Side-chain substitutions in a minibinder against a TlpA family protein disulfide reductase

The target was a TlpA family protein disulfide reductase from unclassified Bacterioplanoides, possibly a single domain of it: MMESSMLSRLFVLCILFSSFTINALEINDDVPPEVASVLELDENKITIIDFFASWCVSCRVELPEVSALTPQLDSAQVDVIGINVDEEVQEGLEYIQSFDATGGLNFRVVMDTEQSLIEAFGPLGMPALYYLHQGKVKAMHLGAVANISAVIRDDLNKLGYR

The starting design was an 82-residue minibinder: MSEKIKISKEELRKRYGKKPKNKRKWAFMIIDYIYIENGDELPGKKVTRTESGPDSVIIYYADGSKFILEFEDDYIYVEFEE

Modelled complex:
């Protein structure tokens, strides 16, 4: 009688440990609730995530274009969040601060010092751009893209912006 | 027409001044490196999915092309398939 109950408890624990795997987010995957909470995602908006690091040469070219675009987007429909993934937090902060001379970055920046956000998304390229809507990954870009402002506008139109 | 490129891990480490800790961080460095080498020749490709194996990464693009990384001890092989 009690032997079967003990065995059942041990089995559940083993399953829980075995089930804990981190997978890269793909198109149409659910955004993990903890990630949504940390980023303060609004399900009713399209959220653009832009992963970047201070050592990424192509990020330096892309970030000013995303920054300049951000105030031109309707903030009732779109949020933009930059996520800095520098392992040395001071390098990330100095990099972000280096934009102050030209007006700063016009989007919210989250410091992912513990690497938990980038591990949850699991991108296989940098810079990495994600479109989140209604709790799901809708689109993604990996690596630098020419004319990112036009690309983002086209992607937003396909997602129903405006 | 695919093009296969062999990249030295030591050359990447010298160029970036860092040693990536895992396959994902190697892929980050390689994607940025290829941007540097090609400039604006990698226009606006939208990703449809990615695959990651023990020694490989494949990025599938919406136009049907692929970006393939194969990791060896000292080298990484990069291939673009149109």
């Amino acid at each position: 009688m009690m032997e079967s109950s003990m065995l059942s408890r041990l089995f559940v624990l083993c399953i829980l440990f075995s089930s804990f795997t981190i997978n890269a987010l793909e198109i149409n995957d659910d955004v993990p609730p903890e990630v949504a909470s940390v980023l303060e995602l609004d399900e009713n908006k399209i959220t653009i995530i832009d992963f970047f690091a201070s050592w990424c040469v192509s990020c330096r070219v892309e970030l000013p274009e995303v920054s300049a675009l951000t105030p031109q987007l309707d903030s009732a429909q779109v949020d933009v969040i930059g996520i800095n993934v520098d392992e040395e937090v001071q390098e990330g902060l100095e990099y972000i601060q280096s934009f102050d001379a030209t007006g700063g970055l016009n989007f919210r920046v989250v410091m992912d010092t513990e690497q938990s956000l980038i591990e949850a998304f699991g991108p296989l390229g940098m810079p990495a751009l994600y479109y989140l809507h209604q709790g799901k990954v809708k689109a993604m870009h990996l690596g630098a893209v020419a004319n990112i402002s036009a690309v983002i506008r086209d992607d937003l139109n396909k997602l129903g912006y405006r | 027409m695919s093009e296969k490129i062999k990249i030295s891990k030591e050359e990447l480490r010298k160029r970036y001044g860092k040693k990536p800790k895992n396959k994902r961080k190697w892929a980050f460095m390689i994607i940025d490196y290829i941007y540097i080498e090609n400039g604006d020749e990698l226009p606006g490709k939208k990703v449809t999915r990615t695959e990651s194996g023990p020694d490989s990464v494949i990025i599938y693009y919406a136009d049907g092309s692929k970006f393939i990384l194969e990791f060896e001890d000292d080298y990484i092989y990069v291939e673009f398939e149109e």

The binder's second helix lay across target residues W55 to S58 and G122 to M126. A binder loop ran alongside the target strand holding M140, H141 and L142, and the binder's sheet reached target E26, L124 and L142. All structures and outcomes described here were computed, and none was checked by experiment. Each design was made from, and compared with, the best one so far, called the reference. Substitutions always refer to the binder.

Design 1 carried F28Q+G44S. F28, in the second helix, had packed against target W55, I118 and P123 to M126, while the loop residue G44 grazed target H141 and V145. The design was predicted to bind worse, and no reliable pose emerged. A polar amide probably suited the hydrophobic patch poorly, although the two substitutions were not separated.

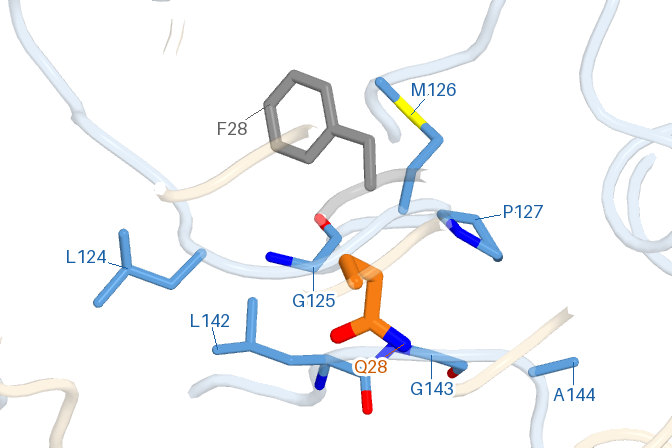
F28Q overlaid on the reference pose near target L124 to P127, with the old side chain gray, the new one orange and target residues blue. Each close-up shows one of several predicted models, with close polar atoms joined by dashes; the text goes by what most predictions agree on, which may be fewer bonds.

Design 2 combined L42M+T48I. The loop residue L42 had lightly touched target A144, and T48, in the second strand, had brushed target I27. Predicted binding was worse, with no dependable placement of the binder. Such marginal contacts did not explain the loss.

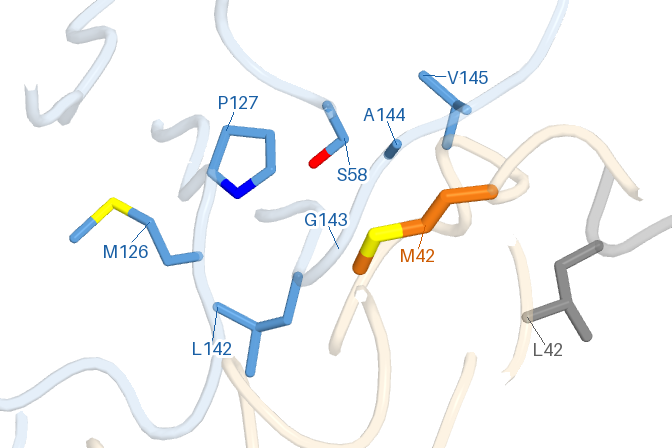
L42M overlaid on the reference pose near target M126, P127 and L142 to V145.

Design 3 made R24T+D32T in the second helix. R24 had formed a salt bridge with target E119 and lain against G122 to L124. D32 had hydrogen-bonded to the backbone of target V57 and S58 and to the S58 side chain. This pair was also predicted to bind worse, and its pose was uncertain. Threonine offers neither arginine's reach nor aspartate's charge, and it favors helices less, so either substitution could have been responsible.

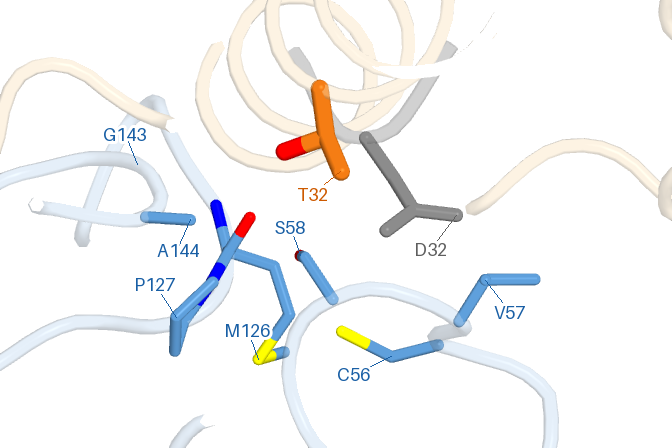
D32T overlaid on the reference pose near target C56, V57 and S58.

Design 4 introduced K18M+S52L. K18, in a loop, had rested on target W55 and paired with E91, while S52, in the second strand, only skimmed target L124. The design was predicted to bind better and became the reference. M18 kept the W55 contact without the salt bridge, and L52 made no lasting target contact. Methionine may have been a good nonpolar partner for the indole ring, but an indirect effect of L52 was also possible.

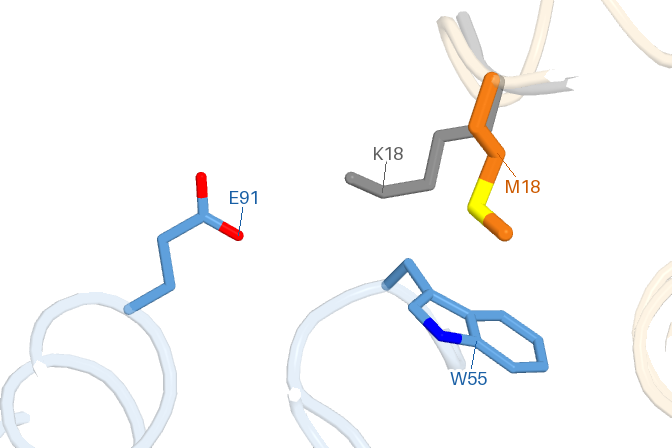
K18M with target W55 and E91.

Design 5 made the single substitution F28M, replacing the ring that had lain on target W55, I118 and P123 to M126. It was predicted to bind far better and was carried forward. M28 retained W55, I118, G125 and M126 but no longer packed on P123 or L124. A flexible hydrophobic chain probably fitted this patch more easily than a rigid ring, even though it touched less of it.

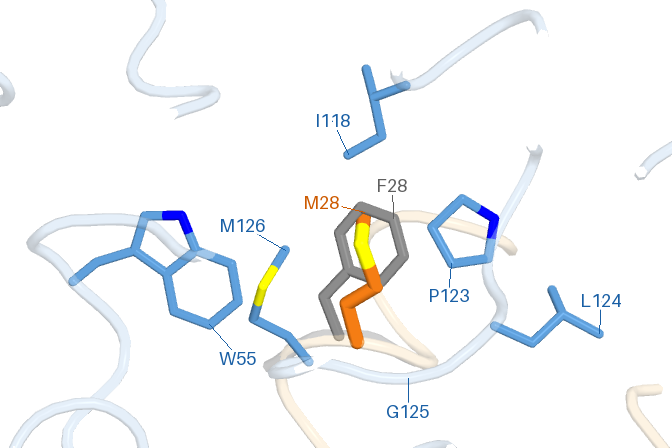
F28M with target W55, I118 and P123 to M126.

Design 6 tested R24S+M29T, both in the second helix. In the reference, R24 hydrogen-bonded to the backbone of target G122 and packed on G122 and L124, whereas M29 just reached target W55. Predicted binding was far worse, and the binder found no convincing pose. As in design 3, a short residue had replaced R24, which suggested that its reach mattered, though each design had a second substitution.

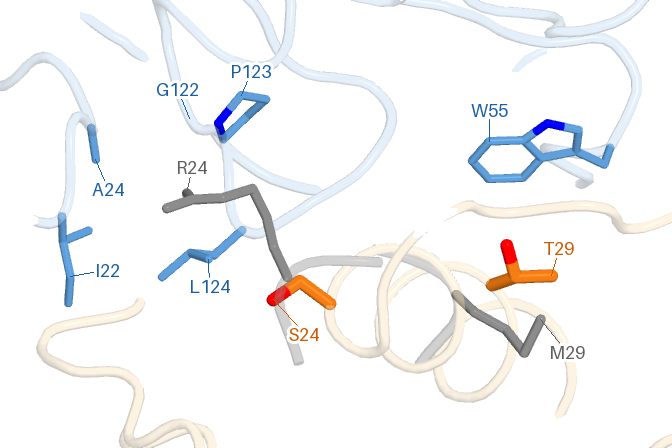
R24S+M29T with target W55 and G122 to L124.

Design 7 carried M18K+K46E. M18 had lain on target W55. The loop residue K46 had packed on target H141 and paired with D155, but also sat near the like charge of K158. The design was predicted to bind about as well as the reference, which was retained. K18 regained its bridge to E91, E46 paired with K158 and made a backbone hydrogen bond to H141, and binder K25 bonded to target Q115. Either both positions tolerated the exchange or their effects cancelled.

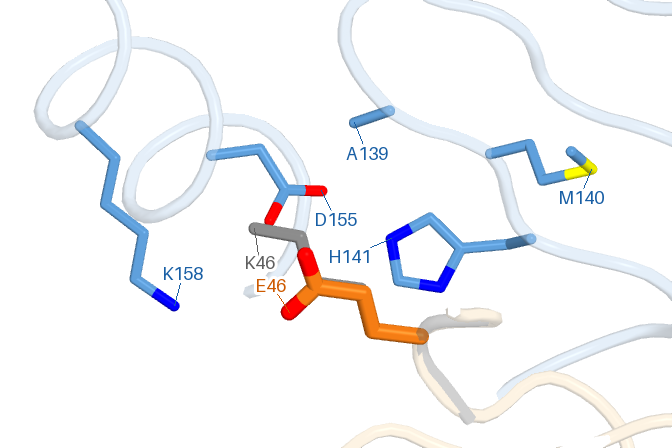
K46E with target H141, D155 and K158.

Design 8 made G44L alone, at a loop glycine whose backbone hydrogen-bonded to target H141. It was predicted to bind far worse, and no trustworthy pose was obtained. Leucine was probably too bulky for this spot, or distorted the loop beside the target strand.

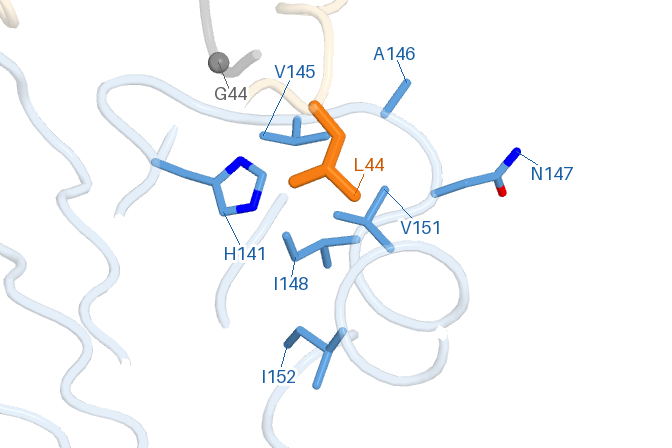
G44L overlaid on the reference pose near target H141, V145 and V151.

Design 9 introduced V57F in the binder's third strand, where valine had packed on target L124. The prediction was for far worse binding. F57 still touched L124, but binder K46 lost its packing on target H141. The larger ring may have shifted the binder and disturbed its fit elsewhere.

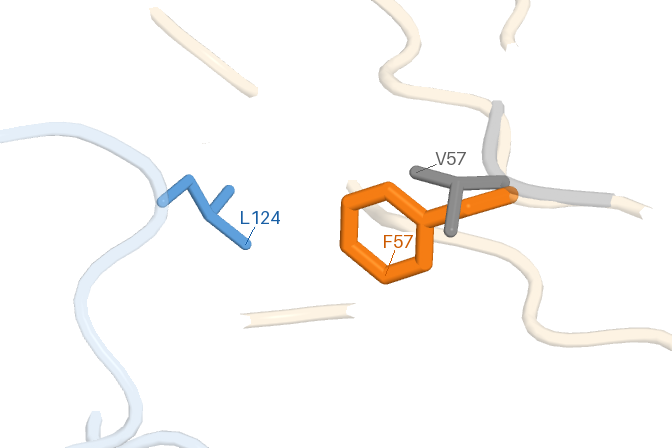
V57F with target L124, the earlier binder overlaid on the new pose.

Design 10 combined I31T+K46L. I31, in the second helix, had rested on target G125, and K46 had lain on target H141, close to both D155 and K158. This design was predicted to bind better and became the reference. T31 kept the G125 contact and added a hydrogen bond to the backbone of target M126. L46 still packed on H141, shedding both the salt bridge and the like-charge neighbor. Binder I36 also gained packing on target S58, and binder K45 a backbone hydrogen bond to H141. Satisfying an exposed backbone group and easing repulsion were both plausible causes, and neither substitution was tested alone.

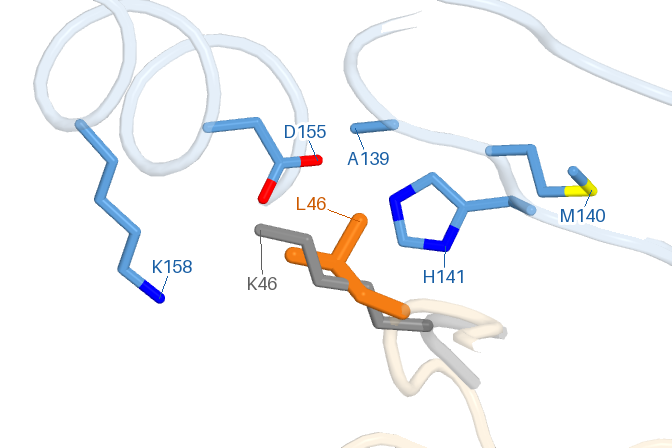
K46L with target H141, D155 and K158.

Design 11 carried G44S+L69M. G44 now grazed target H141, V145 and V151, and L69, in the fourth strand, had no persistent target contact. Predicted binding was essentially unchanged. S44 kept the same light contacts, and M69 just reached target L124. Serine apparently fitted where leucine had not, which made F28Q the likelier cause of the loss in design 1.

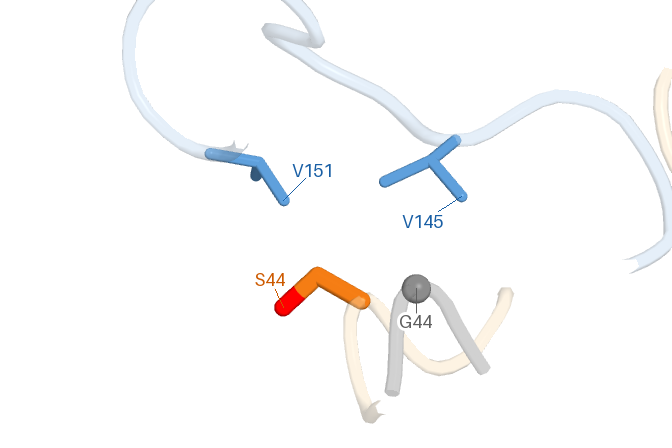
G44S with target V145 and V151.

Design 12 tested M29L+T48E, where M29 had brushed target W55 and T48 target I27. It was predicted to bind much like the reference. L29 packed more fully on W55, while E48 skimmed target E26 and I27. Both positions seemed peripheral, although opposing effects could not be excluded.

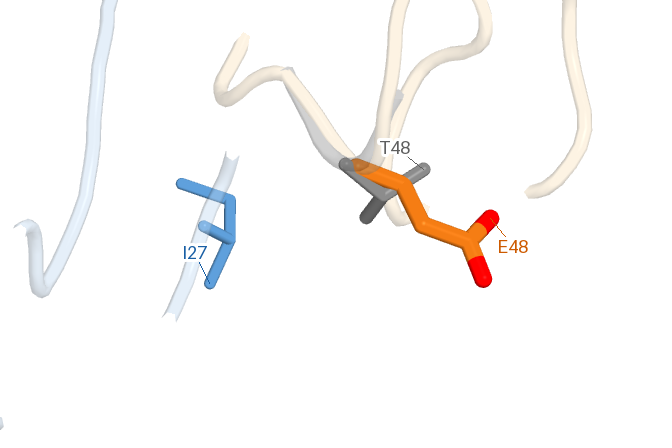
T48E with target I27.

Design 13 paired G44S+T48E, replacing the glycine near target H141, V145 and V151 and the threonine near target I27. No clear change in binding was predicted. S44 lightly touched V145, A146 and V151, E48 again grazed E26 and I27, and binder I36 lost its packing on target S58. These edge contacts apparently counted for little.

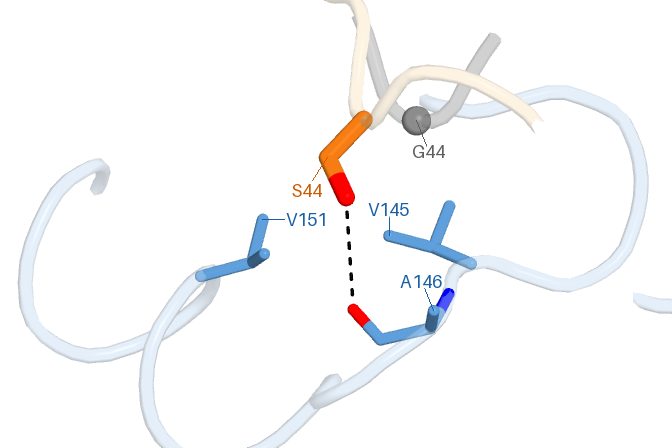
G44S with target V145, A146 and V151.

Design 14 made S2T near the binder's N terminus, where serine had no regular contact with the target. Predicted binding stayed level. T2 likewise remained clear of the target, and the I36 contact with target S58 again lapsed, suggesting that it was dispensable.

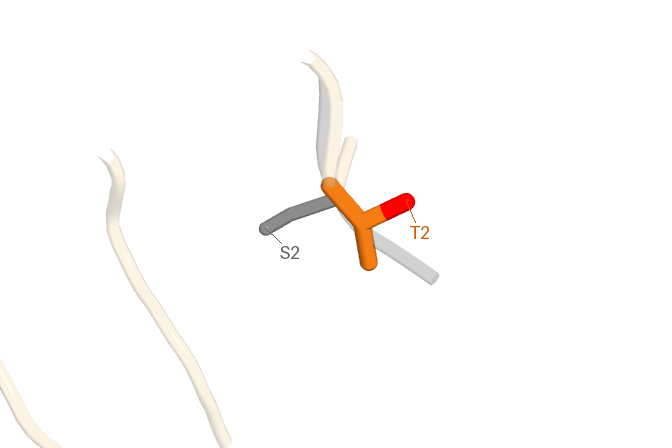
S2T, with no target residue close enough to be drawn.

Design 15 introduced E41I+P43S at two loop positions that had made no sustained target contact. The design was predicted to bind about the same. I41 stayed free, S43 brushed target V145, and binder D40 came to rest on target A146. This part of the loop probably contributed little to the interface.

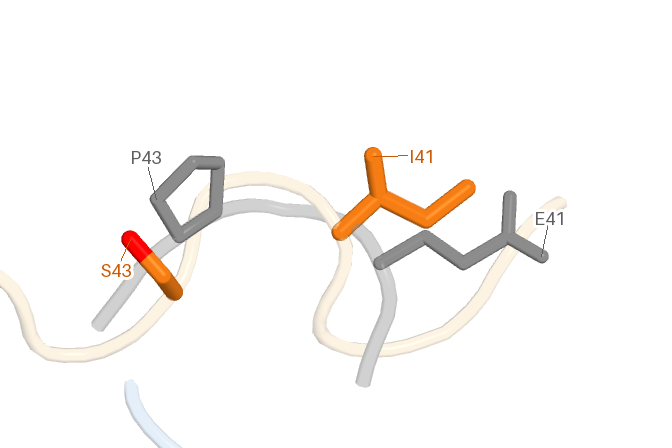
E41I+P43S, with no target residue close enough to be drawn.

Design 16 combined P43S+G44S. P43 had stood clear of the target, and G44 had skimmed target H141, V145 and V151. Binding was again predicted to be similar. S44 kept those light contacts, while S43 packed on target G143 and formed backbone-mediated hydrogen bonds with H141 and A144. The added bonds may have been offset by the flexibility that came with removing proline.

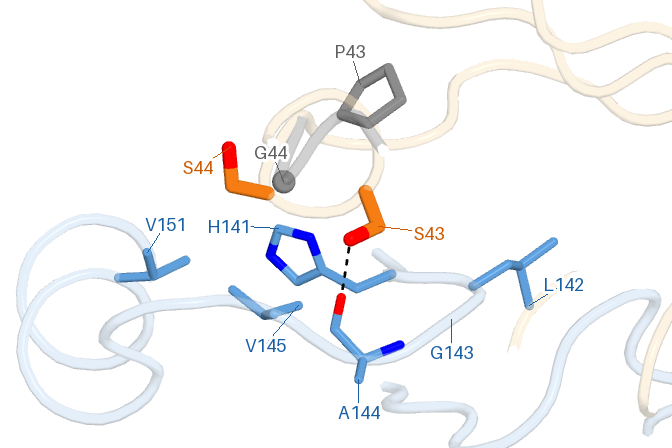
P43S+G44S with target H141 to V145 and V151.

Design 17 carried R49E+V57A. R49, in the second strand, had grazed target E26, and binder V57 had packed on target L124. Predicted binding matched the reference. E49 still only grazed E26, and A57 still reached L124, now joined by binder I59. Binder G44 gained a backbone hydrogen bond to target H141, and I36 lost its packing on S58. Taken with design 9, this suggested that position 57 tolerated a smaller side chain more readily than a larger one.

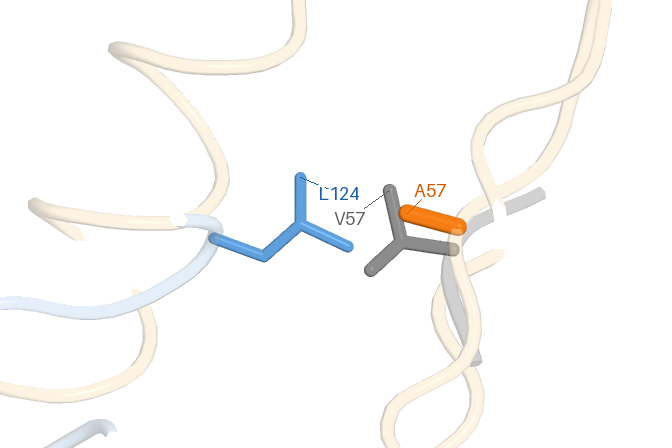
V57A with target L124.

The best overall was design 10, which carried K18M+S52L+F28M+I31T+K46L. It had a confidently modelled interface and was predicted to bind far better than the starting design: MSEKIKISKEELRKRYGMKPKNKRKWAMMITDYIYIENGDELPGKLVTRTELGPDSVIIYYADGSKFILEFEDDYIYVEFEE

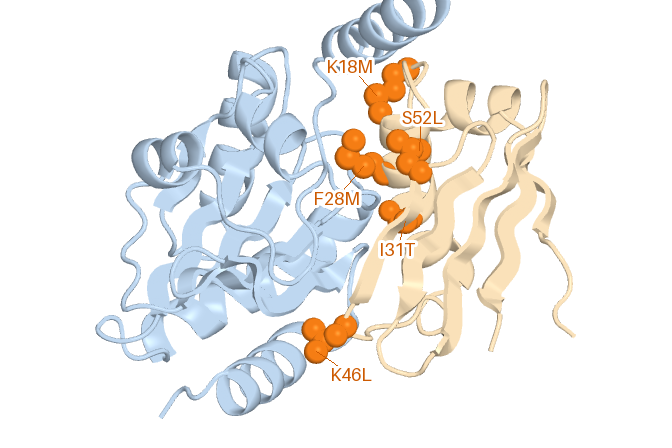
The final complex, with the target pale blue, the binder pale orange and the side chains that differ from the start as orange spheres.

Taken together, the predictions favored a helix that combined flexible hydrophobic packing with hydrogen bonds to the target backbone. Methionine at binder position 28, against target W55, I118, G125 and M126, gave the only gain traceable to a single substitution. Around it, the favored arrangement had a long R24 reaching target G122, D32 bonding to target V57 and S58, and a small hydroxyl-bearing T31 beside target M126, although all three were varied only in pairs. Binder Y16 and M18 covered target W55, and L46 lay on target H141. Other contacts persisted but were never varied: binder V47 paired with the backbone of target M140, T50 bonded to target E26, K21 and K25 bridged to target E87, and Y35 and I59 packed on target A144 and L142, respectively.

The predictions favored keeping binder positions 44 and 57 small, with glycine or serine at the first and valine or alanine at the second. They argued against leucine at 44 and phenylalanine at 57 and, less certainly, against glutamine at 28 or shortening R24 and replacing D32. Extra contacts at the edge of the site brought no predicted benefit.